Substitutions in a nanobody against a Vibrio xiamenensis WYL domain-containing protein

Target: MIHSIHAKTKLLITYSDQERGKIATCECAPLDVTEYTEGNKLKIGYQFWNYDGIGRGEVLYIHPKQILAIINKNEQFCPSEFVDWIPNWILPRDWGIYS

Starting nanobody: EVQLLESGGGLVQPGGSLRLSCAASGRIGRSYSLAWFRQAPGKERELVSEINVFRSISYADSVKGRFTISRDNSKNTLYLQMNSLKPEDTAVYYCNAVRFRPGGAPEYWGQGTLVTVSS

Predicted starting complex, target first:
């Protein structure tokens, strides 16, 4: 994930979709990590920009335990495709004006 | 843009049950957190229950074990099942949706539905 952020490489992720009770795949761009609380436990989640299907154009929030496979695609993304805000990334990156 | 409309409020006796619904006019995707808030007369609006963007569910301590939040993606609807109602549950209940994007989190509110619990 961190390497793909720096290289601006698209990913194909396979994950357990708890909401639908099945395994799903998603073409995406890696965005960031986030911290959240579940019960009394602090947990870390991953953020992806979804290029695929019904969720196209949304941020996909995935628990690390839900991820079954990550494949680096031989295709780059451009942050200008989706960054329309002033970024405040937890994971640093050199994306020019989108850093 | 999302518009939210609550329904299912009314007058109920203590110990009774109600099911609130919140219909959304736009698609509520995986980037949205969904919540119910309530505001009793003279009090601040408080969080009742939430489904966050990771689909973890939380409840205020005062409603745990009595209220159940759920949603139906096919109907684009959020629900709050309220059981064992008490007079202190009397409030206007609001549906809330927040679209989480890294640069901002647009927030949407319904107009509210009144729940009155009295003898």
């Amino acid at each position: 994930m961190i390497h793909s952020i720096h290289a601006k490489t698209k990913l194909l992720i396979t994950y357990s979709d708890q909401e639908r009770g099945k395994i799903a795949t998603c073409e995406c761009a890696p965005l960031d990590v986030t911290e959240y609380t579940e019960g009394n436990k602090l947990k870390i989640g991953y953020q992806f920009w979804n290029y695929d299907g019904i969720g196209r154009g949304e941020v996909l929030y995935i628990h690390p335990k839900q991820i079954l496979a990550i494949i680096n695609k031989n295709e780059q993304f451009c942050p200008s495709e989706f960054v329309d805000w002033i970024p405040n990334w937890i994971l640093p990156r050199d994306w020019g004006i989108y850093s | 843009e999302v518009q939210l409309l609550e329904s299912g409020g009314g007058l109920v006796q203590p110990g009774g049950s109600l099911r609130l619904s919140c219909a959304a006019s736009g698609r509520i995707g995986r980037s949205y957190s969904l919540a119910w808030f309530r505001q009793a007369p003279g009090k601040e609006r408080e969080l009742v229950s939430e489904i966050n963007v990771f689909r973890s569910i939380s409840y205020a301590d005062s409603v745990k074990g009595r209220f159940t939040i759920s949603r139906d993606n096919s109907k684009n609807t959020l629900y709050l099942q309220m059981n064992s109602l008490k007079p202190e549950d009397t409030a206007v209940y609001y549906c809330n949706a927040v679209r989480f994007r890294p640069g901002g989190a647009p927030e949407y509110w319904g107009q509210g539905t009144l729940v009155t619990v009295s003898s």

The site consists of target strands carrying T34, Y36 and E58 through I62, with loops around E19 and D84 through W89. The binder's CDR1 starts beside target E58 and L60, CDR2 by Y36, Y61 and E19, and CDR3 along Y61, D84 and W85. Numbering is sequential along each chain and follows no antibody scheme.

All structures and shifts in binding are computed predictions, with no measurement to confirm them. Each mutant is compared with the working design, the best so far, and substitutions are always in the binder.

1. V53W. Predicted affinity is lower. The CDR2 valine rests against target Y61, whereas the tryptophan mutant cannot be placed reliably on the target. The indole may be too large here, though that is uncertain without a dependable structure. Valine stays.

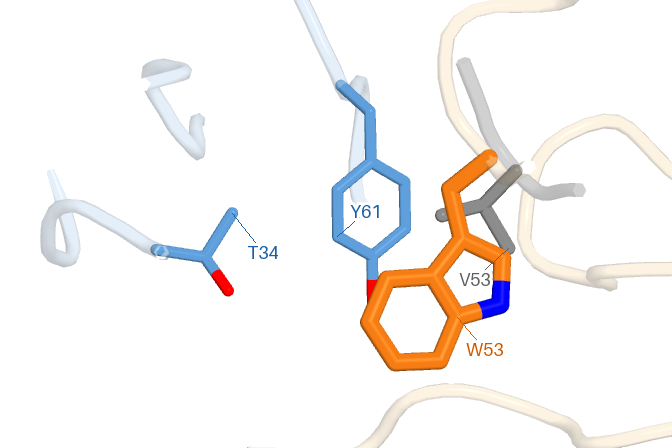
V53W near target T34 and Y61, with the old side chain gray, the new one orange and target residues blue. Only one of the repeated predictions is pictured each time, with dashes for its possible hydrogen bonds; only those that persist from model to model count as bonds in the text.

2. F54K. This mutant has lower predicted affinity, and its binding position is uncertain. The CDR2 phenylalanine lies among target T34, Y36, G45, Y61 and I62, a largely nonpolar patch that probably accommodates a charged amine poorly. Phenylalanine is retained.

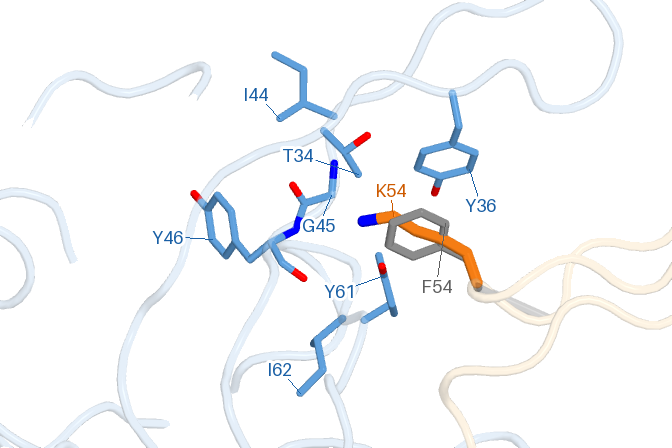
F54K, laid onto the earlier design's pose, with target T34, Y36, G45, Y61 and I62.

3. R30S. Predicted affinity is higher. The CDR1 arginine's salt bridges to target D17 and E19 go, while serine hydrogen-bonds to the V59 backbone and stays against L60. Binder S31 gains a hydrogen bond to target E58, and binder R99 a salt bridge to it. A small residue may let the loop settle along this strand. R30S enters the working design.

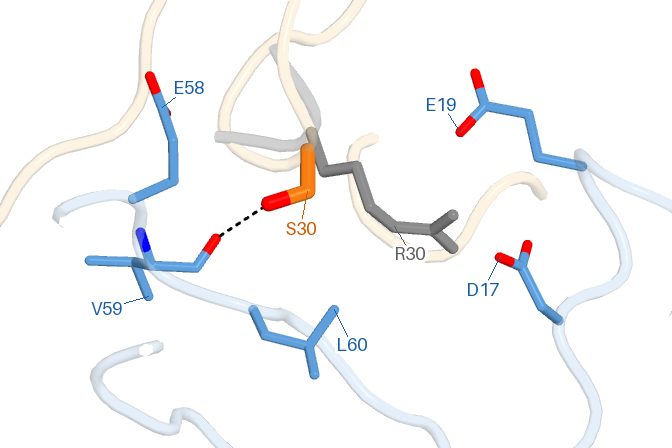
R30S with target D17, E19, E58, V59 and L60.

4. V53I+F54I+S56A. Predicted affinity is about the same. The binder shifts: its I53 reaches target Y36 as well as Y61, and its I54 leaves T34 and G45 but forms a backbone hydrogen bond to Q66. Alanine at 56 drops the hydrogen bond to target E38, and binder R55 trades its E19 salt bridge for backbone bonding. Gains and losses may cancel, and the set is not kept.

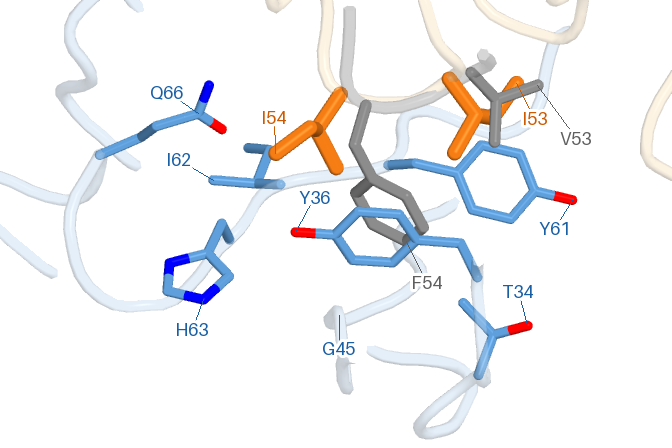
F54I and V53I with target Y36, Y61, I62, H63 and Q66.

5. S56I. Predicted affinity hardly moves. Serine's hydrogen bond to target E38 gives way to nonpolar contact with Y36 and E38, apparently an even exchange. The working design is unchanged.

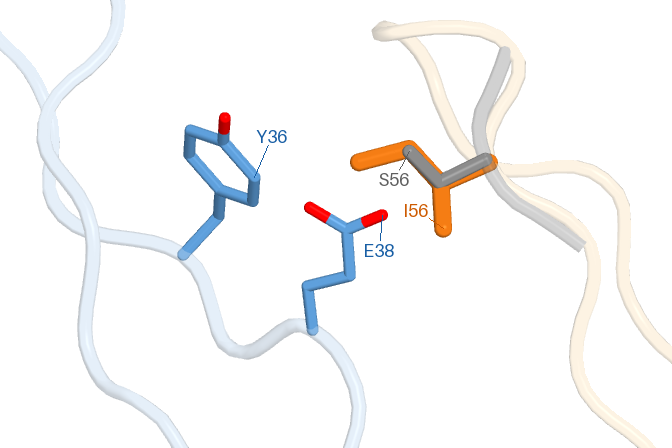
S56I with target Y36 and E38.

6. S56D. The mutant has higher predicted affinity. This CDR2 position turns from target E38 to hydrogen-bond with Q18 and H63. A carboxylate can accept bonds from both amide and imidazole, which plausibly gives it an advantage that alanine and isoleucine lack. S56D is carried forward.

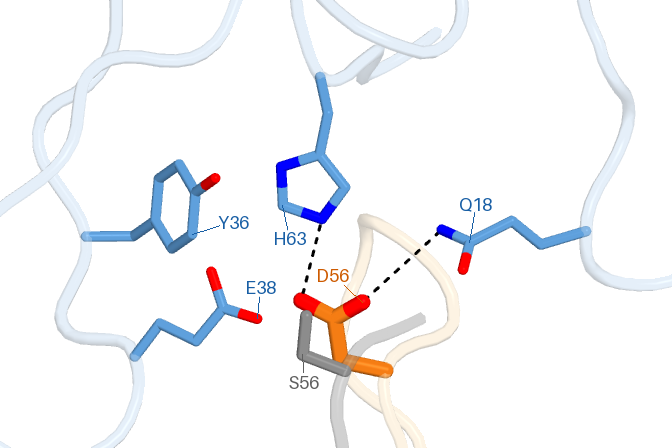
S56D with target Q18, Y36, E38 and H63.

7. R99W. Predicted affinity is essentially unchanged. The CDR3 arginine's salt bridge to target E58 disappears, and tryptophan finds no lasting partner. Binder S31 also loses its hydrogen bonds to E58, while the S30 backbone gains one. The salt bridge seems dispensable, but with no benefit from the swap, arginine stays.

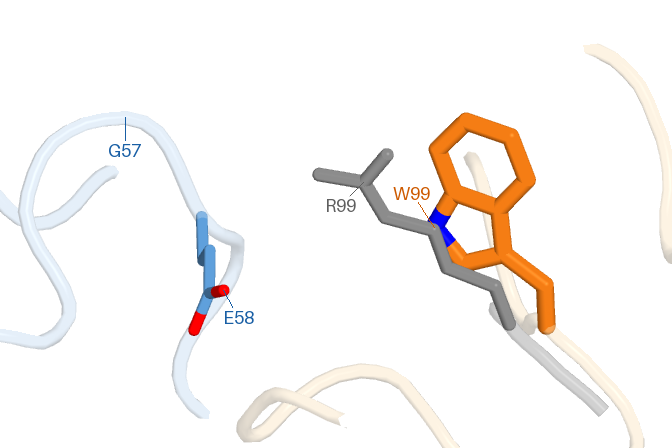
R99W with target G57 and E58.

8. G104N. Predicted affinity comes out higher. Glycine has no persistent target contact, whereas asparagine lies against target W85. Binder R101 also settles onto V59 and W85, although the R99 salt bridge is lost. Fuller coverage of the indole by CDR3 likely explains the gain. G104N joins the working design.

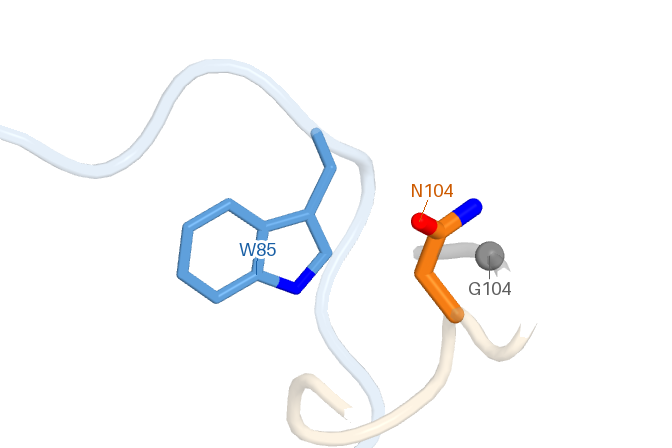
G104N with target W85.

9. F100L+P106I+E107N. Together these CDR3 substitutions give higher predicted affinity. Leucine keeps the backbone hydrogen bond to target Y61 but gives up phenylalanine's side-chain contact, and positions 106 and 107 remain off the interface. Binder P102 newly touches target L31. These contacts do not clearly explain the gain, and no single substitution can be credited. All three are kept.

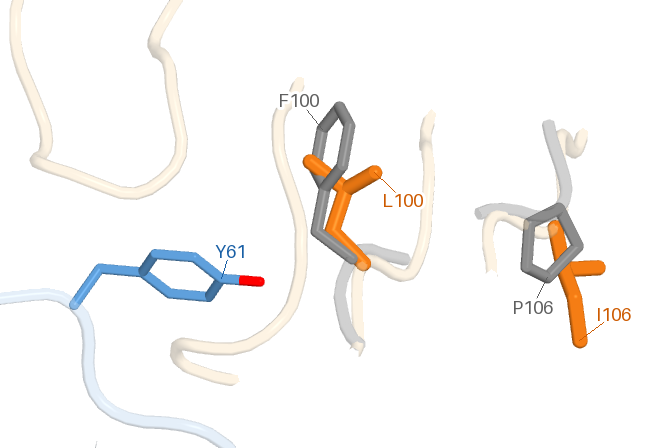
F100L and P106I, with target Y61.

10. S31R. Predicted affinity is much lower. The CDR1 serine hydrogen-bonds to target E58 and V59 through both its hydroxyl and its backbone. Arginine only leans on E58 and bonds to the G57 backbone, and binder S30 loses its hold on V59 and L60. Despite a charge complementary to E58, the long side chain seems to break a close fit. Serine remains.

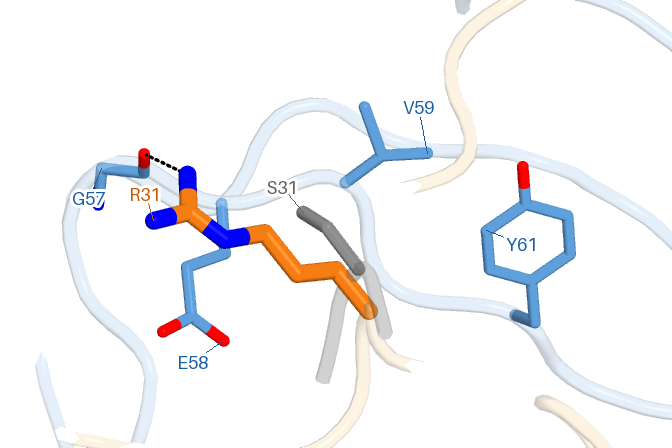
S31R with target G57, E58, V59 and Y61.

11. V53I. On its own, this substitution gives lower predicted affinity. Isoleucine touches target Y61 just as valine does, so the contacts offer no explanation. Room may be tight, with the shifted pose of mutant 4 making it easier to fit. Valine is kept.

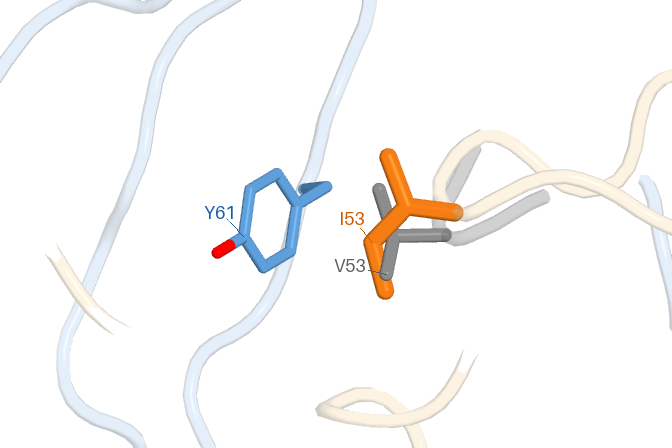
V53I with target Y61.

12. G29W+S30L+F54V. Predicted affinity is far lower. Binder W29 and L30 add contact around target G55 and E58, but serine's hydrogen bond to V59 is gone. Binder V54 no longer reaches target T34, G45 or H63, and both the R55 salt bridge to E19 and the D56 bond to H63 are lost. The damage could come from either CDR1 or CDR2, and the mutant is dropped.

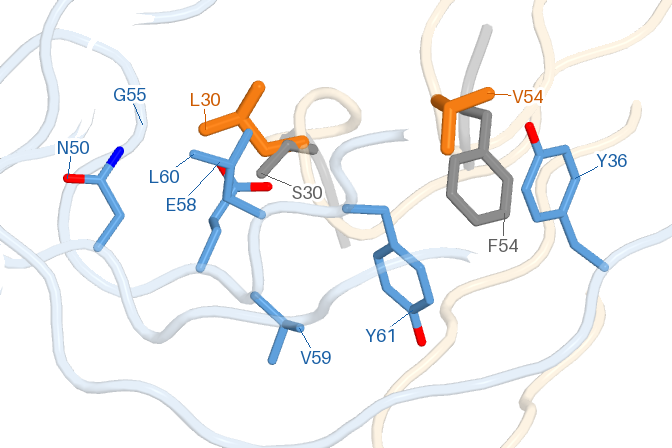
F54V and S30L with target Y36, G55, E58, V59, L60 and Y61.

13. V53L+R101K+N104D. The combination has lower predicted affinity. Each new residue keeps its predecessor's target partners: leucine has Y61, lysine V59, W85 and the D84 salt bridge, and aspartate W85. Binder P102 loses target L31. Crowding at 53 or a new acid near target D84 might contribute, but the effects cannot be separated. None is retained.

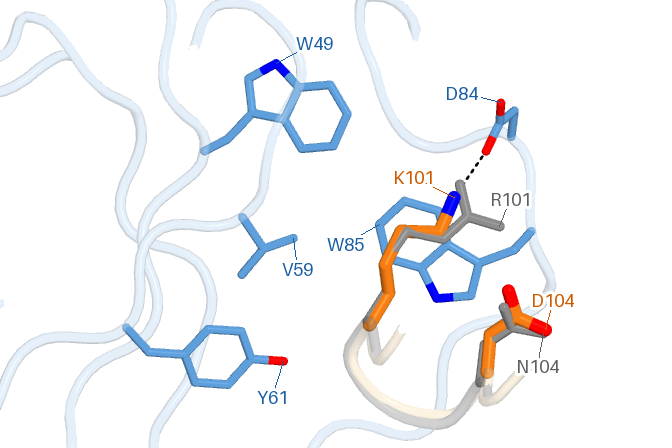
R101K and N104D with target V59, Y61, D84 and W85.

14. P102H. The result is much lower predicted affinity. The CDR3 proline nests among target L31, W85 and W89, with backbone hydrogen bonds to W85 and N88. Histidine still touches both tryptophans and bonds to N88, but leaves L31 and loses the W85 bond. Binder R101 also parts from V59, and N104 from W85. Proline's compact, rigid ring probably both fits this recess and shapes the loop, and it stays.

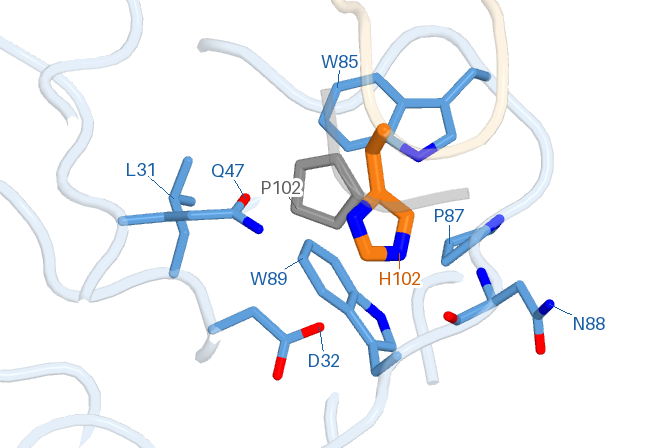
P102H with target L31, D32, W85, N88 and W89.

15. Y32F+L100Y+P102A. Predicted affinity is far lower. Binder position 32 only grazes target E58 either way, and Y100 restores ring contact with Y61. Binder A102 keeps N88 and W89 but loses target L31 and W85. Given mutant 14, removing proline is the likeliest cause, though it is not isolated here. The working design stands.

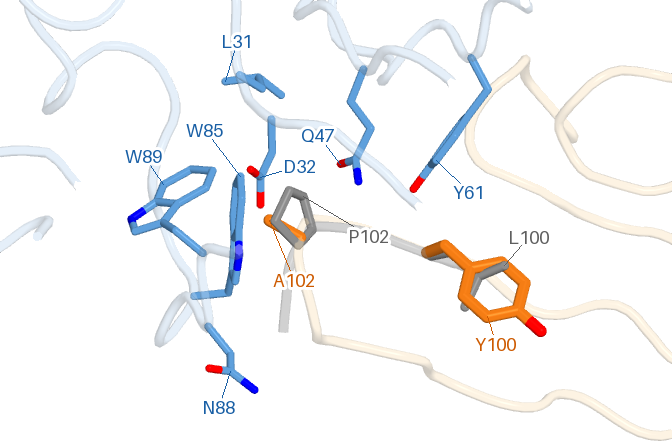
P102A and L100Y with target L31, Y61, W85, N88 and W89.

16. V53D. This substitution leaves predicted affinity much lower. Aspartate still lies against target Y61, where a carboxylate probably pays for shedding water without gaining a partner. CDR1 also rearranges, with binder S30 leaving V59 and L60 for E58. Valine is retained.

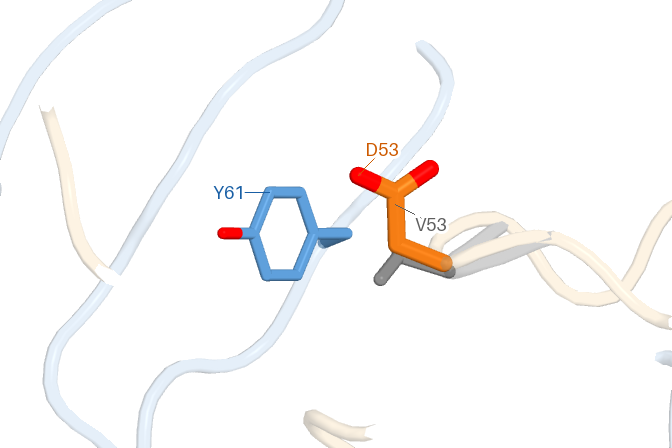
V53D with target Y61.

17. G103N. Predicted affinity is lower. The CDR3 glycine only brushes target I86 and N88. Asparagine adds contact with P87 and N88, but the backbone hydrogen bond between binder P102 and target N88 is lost. Glycine may permit the turn that this bond needs, and it is kept.

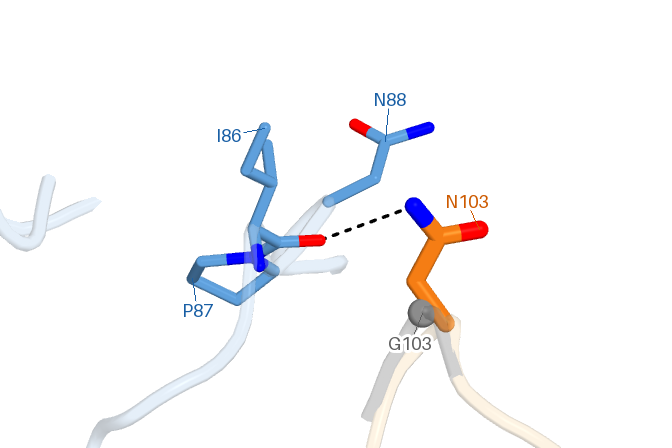
G103N with target I86, P87 and N88.

The best design overall is mutant 9, carrying R30S+S56D+F100L+G104N+P106I+E107N. Its predicted affinity is far higher than the starting nanobody's, and its interface is modelled with confidence.

Final nanobody: EVQLLESGGGLVQPGGSLRLSCAASGRIGSSYSLAWFRQAPGKERELVSEINVFRDISYADSVKGRFTISRDNSKNTLYLQMNSLKPEDTAVYYCNAVRLRPGNAINYWGQGTLVTVSS

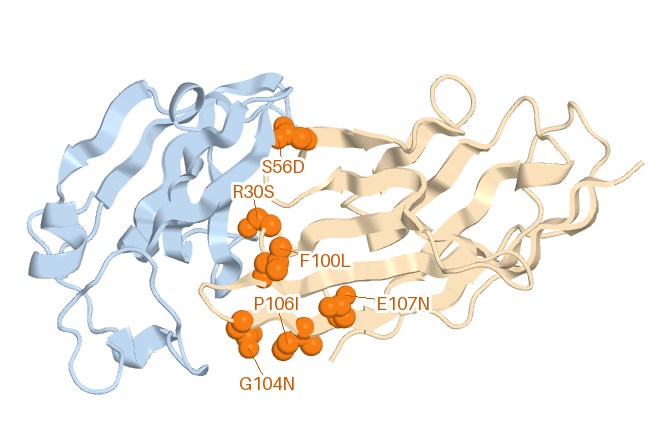
The final complex, with the target pale blue, the binder pale orange and side chains that differ from the start as orange spheres.

For this target, the predictions favor small hydrogen-bonding residues in CDR1, with serines at 30 and 31 following the target's E58 to L60 strand. In CDR2 they favor a compact nonpolar valine at 53 against Y61, phenylalanine at 54 in the patch by Y36 and I62, and aspartate at 56 facing H63. Isoleucine at 54 is tolerated in one combination with a shifted pose. Binder R55 and framework R71 supply salt bridges to target E19, though neither is varied.

In CDR3, the favored arrangement has the backbone of 100 bonded to target Y61, a basic residue at 101 paired with D84, proline at 102 among L31, W85 and W89, glycine at 103, and asparagine at 104 over W85. The predictions argue against arginine at 30 or 31, extra bulk or an acid at 53, lysine at 54, and replacing P102 or G103. Added contact does not appear worthwhile when it costs the hydrogen bonds to the target's backbone at V59 or N88.